Scientist: The target is a DUF695 domain-containing protein from Emticicia, possibly just one domain of it, and the binder is a nanobody.

Target: MVRFIFDSFGNSHQDTFLKIDVGIGTNAPWIADFYFIPDFLEFESTIEDEIEWKKECFKAYLEHLINLVNLNLDKTYLVFDLSDEYVSAIKLEKFIKSKSTLYRVSIVYSHKHYGWGMSYKIQQPEFIDSDWKQSDNQSWDISKNGLLKGIEWSIENLG

Starting binder: QVQLVESGGGSVQAGGSLRLSCAASGSTFSLKTMGWFRQAPGKEREGVAALGVNTGNTYYADSVKGRFTVSLDNAKNTVYLQMNSLKPEDTALYYCAARDRNGRGVLSPDQYDYWGQGTQVTVSA

Backbone model:
């Protein structure tokens, strides 16, 4: 199960961490900086409270991921870590196993894309597969419903 | 650097209309949100209307909803405020503002970095 955990405990920069729990293995979750997410989404809000608007922004991000998954594409890139030097994404590759449709999930990164240059408006076919490298040799298989339930859990558990 | 120049202020009678313009120049490619703010004598500056440059989403203070309309002409880098059914309490110095980031407080003056010099709107009873 892929789950996104909003973590409001700041670091020395008072950033809010986005933690991604892939549900397999005992390793620490992926930690992503929230810094670029508002600009990636073009998120606008009248909310004044810093924690409250970050939760609304994170909810909008998760709803965007649900929309991408529902496109049912052969390849889907769910960008989640947006830094000055690289972009990380969850890569979904659709395949058939025993008459069931599954997605192979892996974590990928690219130095050809930067957080300040990424936008939710970039269409999935514009992602060039050769621009991305797998971060490690780990991959796992998940159904569409399993993936959506993980994202929906994350929305329900924003606090 | 971004420069904002307001125009279109003036005096009208209650019930009248005015259209304010704010021309943006300089490094405008990075702008994310533009807005209108006002300050009446003896009061703090307050948000009136704002617009997301890329989204087209609009935001209004409750006191102006249904009477004021904010719009953007991207080709001219100009934001407008159409003010209808003006009331004496709309009398204020009106400022255009912009920011190069998205996020909270789209109607909050402390969230904006670029400001115009203001244009006076006076509404007589």
């Amino acid at each position: 199960m892929v789950r996104f955990i909003f973590d409001s405990f700041g670091n020395s920069h008072q950033d809010t961490f986005l933690k991604i729990d892939v549900g397999i293995g005992t390793n620490a979750p992926w930690i992503a900086d929230f810094y670029f997410i508002p600009d990636f989404l073009e998120f606008e809000s009248t909310i004044e409270d810093e924690i409250e608007w970050k939760k609304e922004c994170f909810k909008a991000y998760l709803e965007h991921l649900i929309n991408l998954v529902n496109l049912n594409l052969d390849k889907t890139y769910l960008v989640f870590d947006l830094s000055d030097e690289y972009v990380s994404a969850i890569k979904l590759e659709k395949f058939i196993k025993s008459k069931s449709t599954l997605y192979r999930v892996s974590i990928v990164y690219s130095h050809k894309h930067y957080g300040w240059g990424m936008s939710y408006k970039i269409q999935q076919p514009e992602f060039i597969d050769s621009d991305w490298k797998q971060s490690d040799n780990q991959s796992w298989d998940i159904s569409k419903n399993g993936l959506l339930k993980g994202i929906e859990w994350s929305i329900e558990n924003l606090g | 650097q971004v420069q904002l120049v307001e125009s279109g202020g003036g005096s009208v009678q209650a019930g009248g209309s005015l259209r304010l313009s704010c021309a943006a120049s300089g490094s405008t490619f990075s702008l994310k949100t533009m807005g209108w703010f006002r300050q009446a004598p003896g009061k703090e500056r307050e948000g009136v209307a704002a617009l997301g440059v890329n989204t087209g989403n609009t935001y209004y203070a409750d006191s102006v909803k249904g009477r004021f309309t904010v719009s953007l002409d991207n080709a001219k880098n100009t934001v407008y405020l159409q003010m209808n059914s003006l009331k004496p309490e709309d009398t204020a110095l009106y400022y255009c503002a912009a920011r190069d980031r998205n996020g909270r407080g789209v109607l909050s003056p402390d969230q904006y970095d670029y400001w115009g010099q203001g244009t006076q709107v006076t509404v007589s009873a």

Numbering is sequential along each chain, with no antibody scheme. Where is the site?

Colleague: On an acidic target loop, E42 to E48, and neighbouring helices bearing D39, E50 and W53. The binder's CDR3 pairs backbone to backbone with the loop, while CDR2 meets target E44. All structures and binding changes here are computed, not measured.

Scientist: Assume N54Y in CDR2 and R104A and S108R in CDR3 are introduced. Is binding predicted to drop?

Colleague: Yes, sharply. Binder N54 only grazes the target, but R104 lies against target W53 and hydrogen-bonds to the E48 backbone, and S108 also bonds to E48. The mutant has no reliable pose, so the cause is unclear.

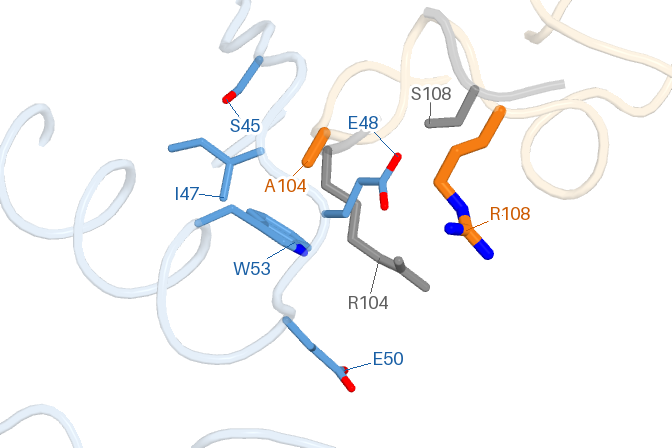
R104A and S108R near target E48 and W53, with old side chains gray, new ones orange and target residues blue. Only one of the repeated predictions is pictured each time, with dashes for its possible hydrogen bonds; the discussion ignores those that don't recur across predictions.

Scientist: Does G105M, in CDR3, leave binding unchanged?

Colleague: No, predicted binding goes down. Binder G105 pairs with the backbone of target S45 and I47. The mutant's placement is uncertain, but a side chain may be hard to fit among these neighbours.

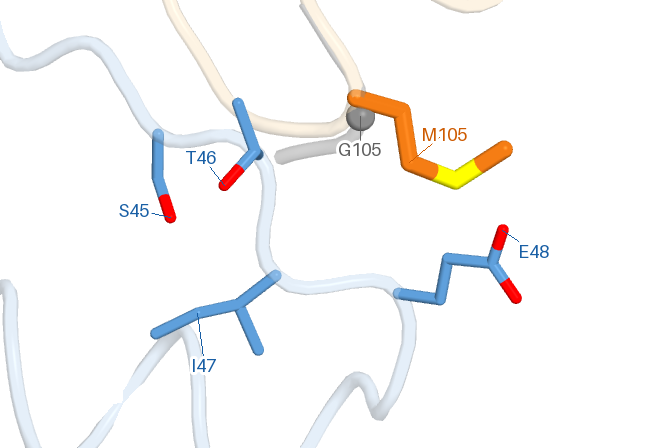
G105M beside target S45 and I47.

Scientist: Following Y59N, in CDR2, how does the mutant compare with the running best?

Colleague: It is predicted to bind far worse. Binder Y59 rests on target E44 and T46 and hydrogen-bonds to E44. No dependable pose emerges, but asparagine probably cannot replace the ring's broad surface.

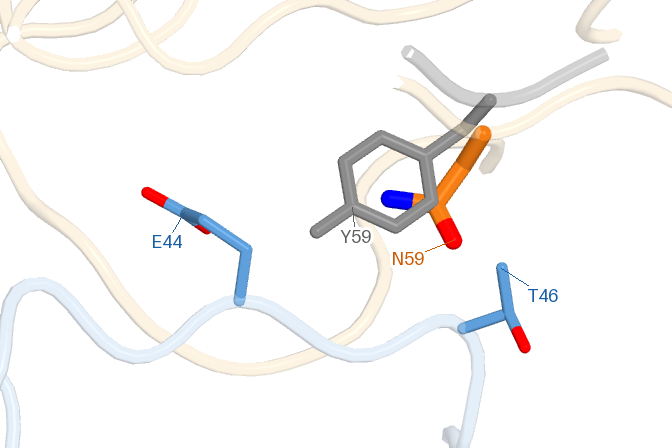
Y59N beside target E44 and T46.

Scientist: What is the impact of Y59K with R101Y and R104H in CDR3?

Colleague: Predicted binding strength decreases greatly. The edits remove the ring over target T46, an arginine brushing D39 and another against W53. Without a credible pose, their effects cannot be separated.

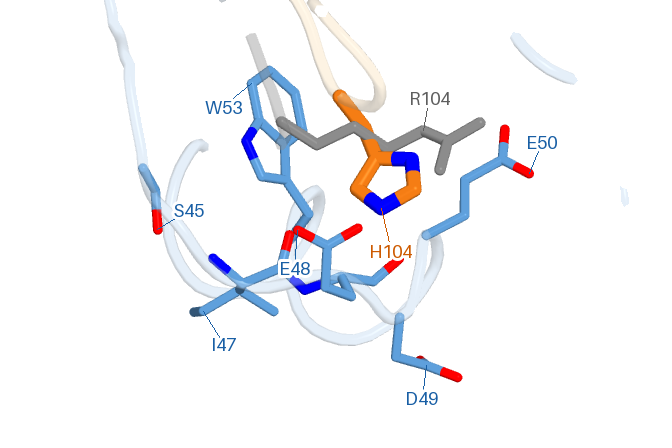
R104H near target E48 and W53.

Scientist: Briefly, how do N102Q, R104G and G105M, all in CDR3, change binding?

Colleague: They boost predicted binding, and this mutant becomes the running best. Binder Q102 keeps the backbone bond to target D39 and trades a side-chain bond to D39 for one to E44. G104 makes only light contact, while M105 retains the backbone pairing and lies against target E48, E50 and W53. Binder S108 loses its bond to E48. Since G105M alone hurts, removing the arginine may make room for methionine, though N102Q could also contribute.

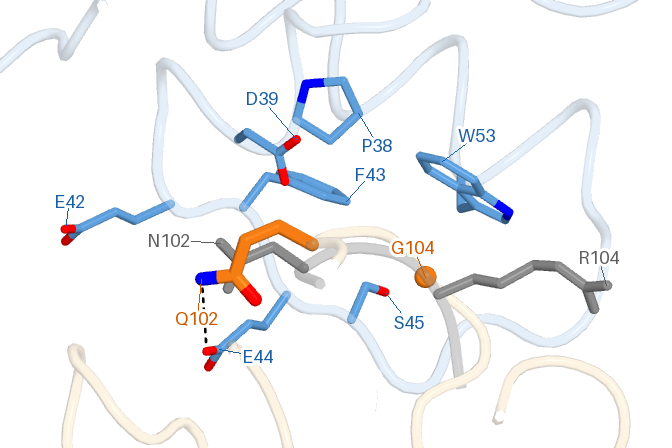
N102Q and R104G near target D39, E44 and W53.

Scientist: Would it bind better or worse after G52T and T55K in CDR2, plus G104S?

Colleague: Much worse, by prediction, with no clear pose. Binder G52 skims target E44, T55 hydrogen-bonds to it, and G104 lies near W53. Lysine might suit the acidic surroundings, but all three edits add bulk where space may be short.

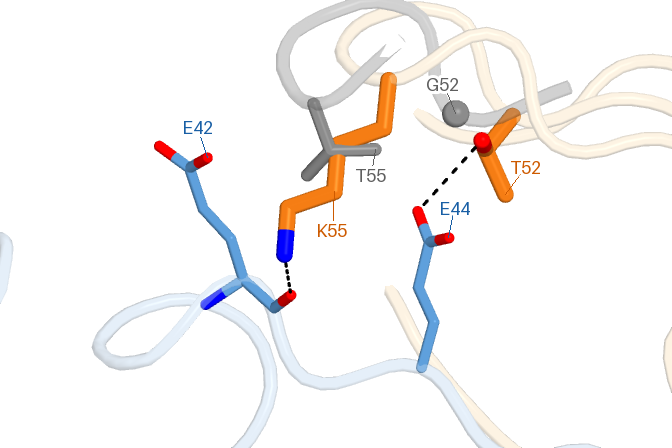
T55K and G52T beside target E42 and E44.

Scientist: Assume N57R and Y59F in CDR2 and V106I in CDR3 are introduced. Is binding predicted to drop?

Colleague: No, it is predicted to rise, and all three are carried forward. Where binder N57 hydrogen-bonds to target E44, R57 forms a salt bridge and also bonds to the E42 backbone. F59 gives up its hydrogen bond but still covers E44 and T46, suggesting the hydroxyl is dispensable here. I106 keeps its contacts with S45 and T46 and adds E44. Binder L107 now meets T46, while Q102 loses some packing. No single edit can take the credit.

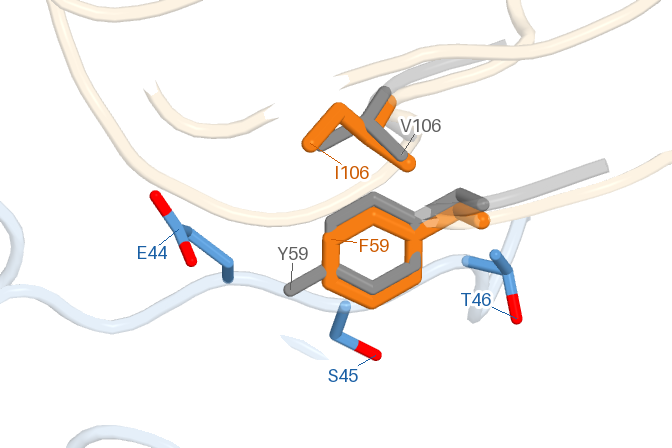
V106I and Y59F beside target E44, S45 and T46.

Scientist: Do Q102Y, G104R and I106V leave binding unchanged?

Colleague: No, predicted binding falls steeply, leaving no trustworthy pose. Binder Q102's amide bond to target E44 goes, and valine offers the loop less surface than isoleucine. Restoring R104 beside M105 may also cause crowding.

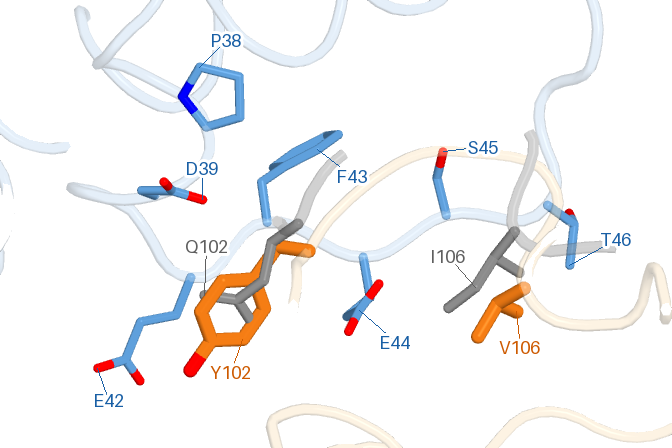
Q102Y and I106V near target D39, E42, E44 and T46.

Scientist: Following N54K, R57K and G104S, how does the mutant compare with the running best?

Colleague: It is expected to bind far worse, and its position is unresolved. Binder N54 scarcely reaches target E42. At 57, lysine keeps the charge but may not engage E44 and the E42 backbone together as arginine does. Losing the flexible G104 is another possible cause.

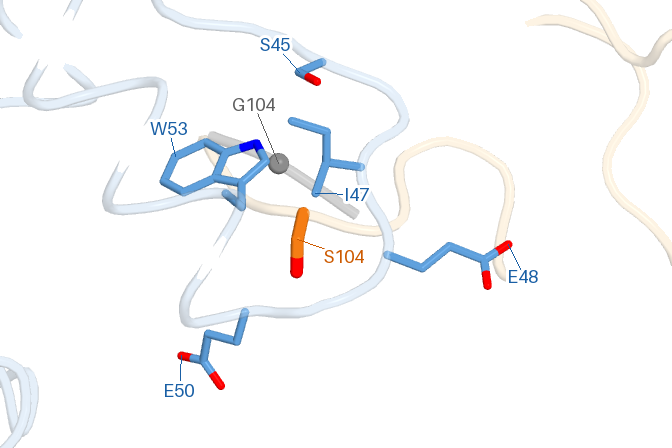
G104S near target S45, I47 and W53.

Scientist: What is the impact of R57N, Q102R and I106L?

Colleague: Predicted binding strength decreases sharply. The edits remove binder R57's salt bridge, replace Q102's amide and move the branch point of the side chain at 106. All three positions touch target E44, but no reliable pose shows which matters.

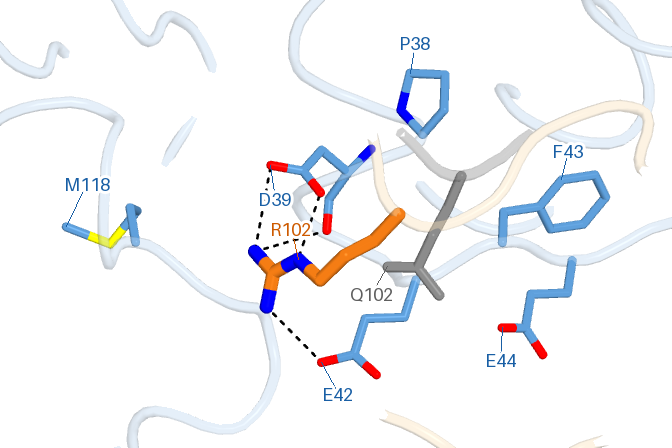
Q102R near target D39, E42 and E44.

Scientist: How do R101N, I106F and L107Y, in CDR3, change binding?

Colleague: They severely erode predicted binding. Binder R101 sits near target D39, and I106 and L107 both rest on T46. Two rings may overfill that space, and the lost charge may hurt, though the mutant cannot be placed with confidence.

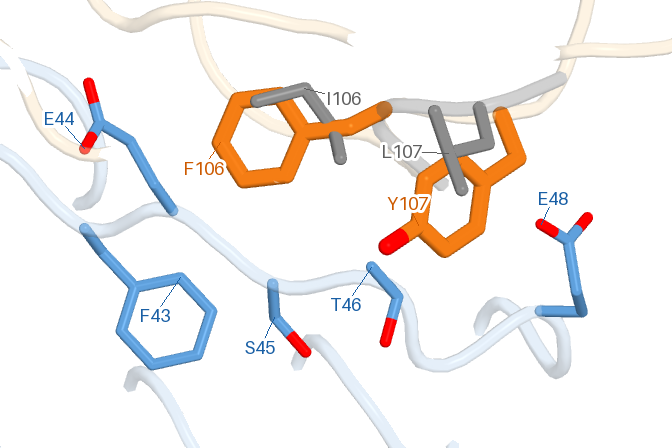
I106F and L107Y near target E44 and T46, with the mutant laid onto the earlier design's pose.

Scientist: Better or worse after F59T, with G103K and G104N in CDR3?

Colleague: Far worse, the prediction says, without a settled pose. The ring over target E44 and T46 goes. Binder G103 pairs with the backbone of target F43 and S45, and replacing both glycines may hinder the shape this requires.

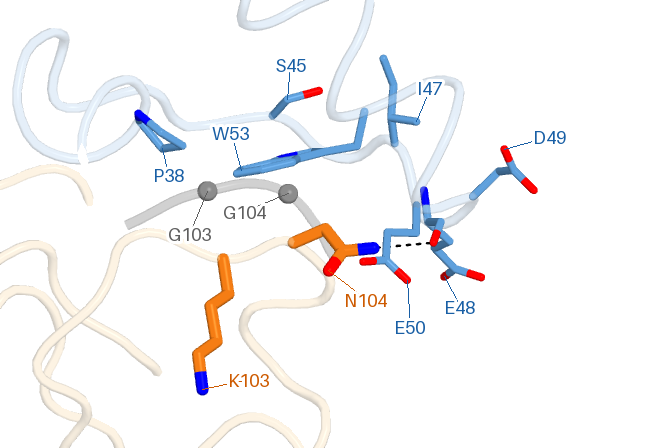
G104N and G103K near target P38, S45 and W53.

Scientist: Assume T55G is introduced. Is binding predicted to drop?

Colleague: Yes, greatly. Binder T55 nestles against target E42 and E44 and hydrogen-bonds to E44. The mutant's pose is uncertain, but glycine has no side chain for that job and may loosen CDR2.

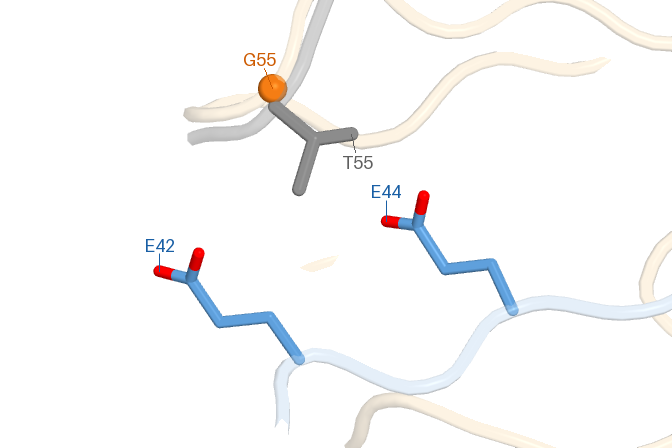
T55G beside target E42 and E44, with the mutant laid onto the earlier design's pose.

Scientist: Does F59W leave binding unchanged?

Colleague: No, predicted binding goes far down, with no convincing pose. Tryptophan is still aromatic, but may be too large for the spot binder F59 fills against target E44 and T46.

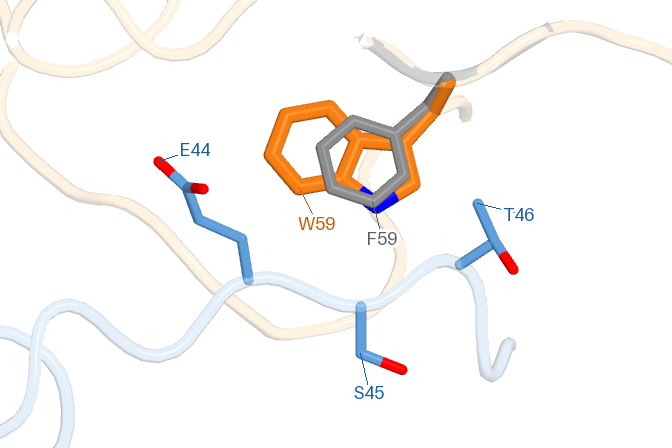
F59W beside target E44 and T46, with the mutant laid onto the earlier design's pose.

Scientist: Following Q111R, in CDR3, how does the mutant compare with the running best?

Colleague: It is predicted to bind better, and the edit stays. Binder Q111 has no lasting target contact, whereas R111 forms a salt bridge with target E50. The long, positive side chain probably helps by adding a contact without displacing the core.

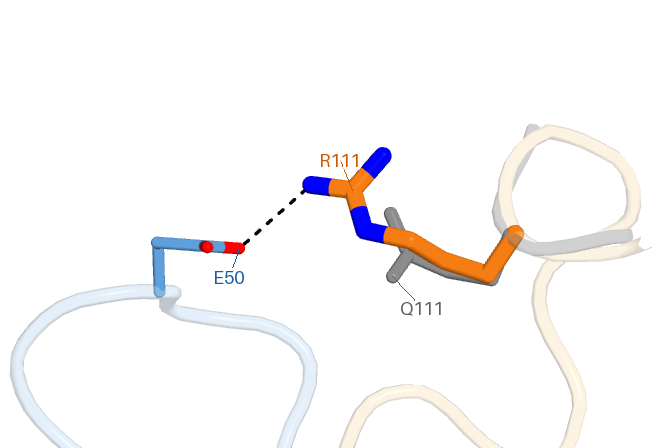
Q111R beside target E50.

Scientist: Which design is best overall?

Colleague: That one, carrying N57R, Y59F, N102Q, R104G, G105M, V106I and Q111R. It is predicted to bind far better than the start, with moderate confidence in the interface.

Final binder: QVQLVESGGGSVQAGGSLRLSCAASGSTFSLKTMGWFRQAPGKEREGVAALGVNTGRTFYADSVKGRFTVSLDNAKNTVYLQMNSLKPEDTALYYCAARDRQGGMILSPDRYDYWGQGTQVTVSA

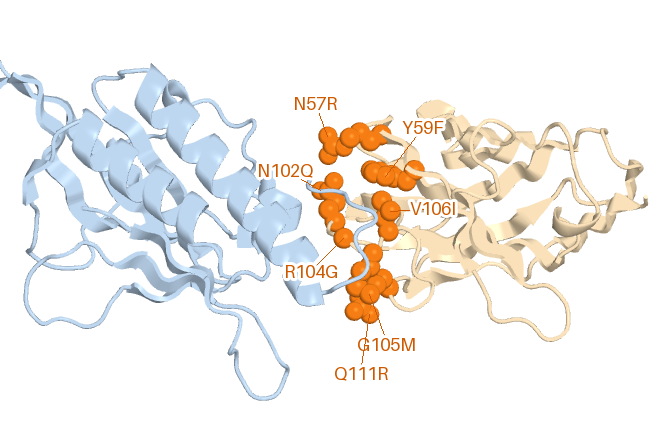
The whole final complex, with the target pale blue, the binder pale orange and side chains that differ from the start as orange spheres.

Scientist: So what does this target want from a binder?

Colleague: The predictions favor a CDR3 that pairs with the target loop's backbone through binder G103, M105 and I106, with glycine at 104 and methionine reaching target W53. They favor threonine at binder 55 and glutamine at 102 bonding to target E44, and phenylalanine at 59, isoleucine at 106 and leucine at 107 covering target T46. Binder arginines at 57, 101 and 111 pair with target E44, D39 and E50 respectively in the final model.

They disfavor glycine at binder 55, a small side chain or tryptophan at 59, and methionine at 105 without its accompanying edits. Positive charge is no general remedy, since every mutant adding lysine fares poorly, though always alongside other edits. Several preferences rest on such combinations and remain tentative.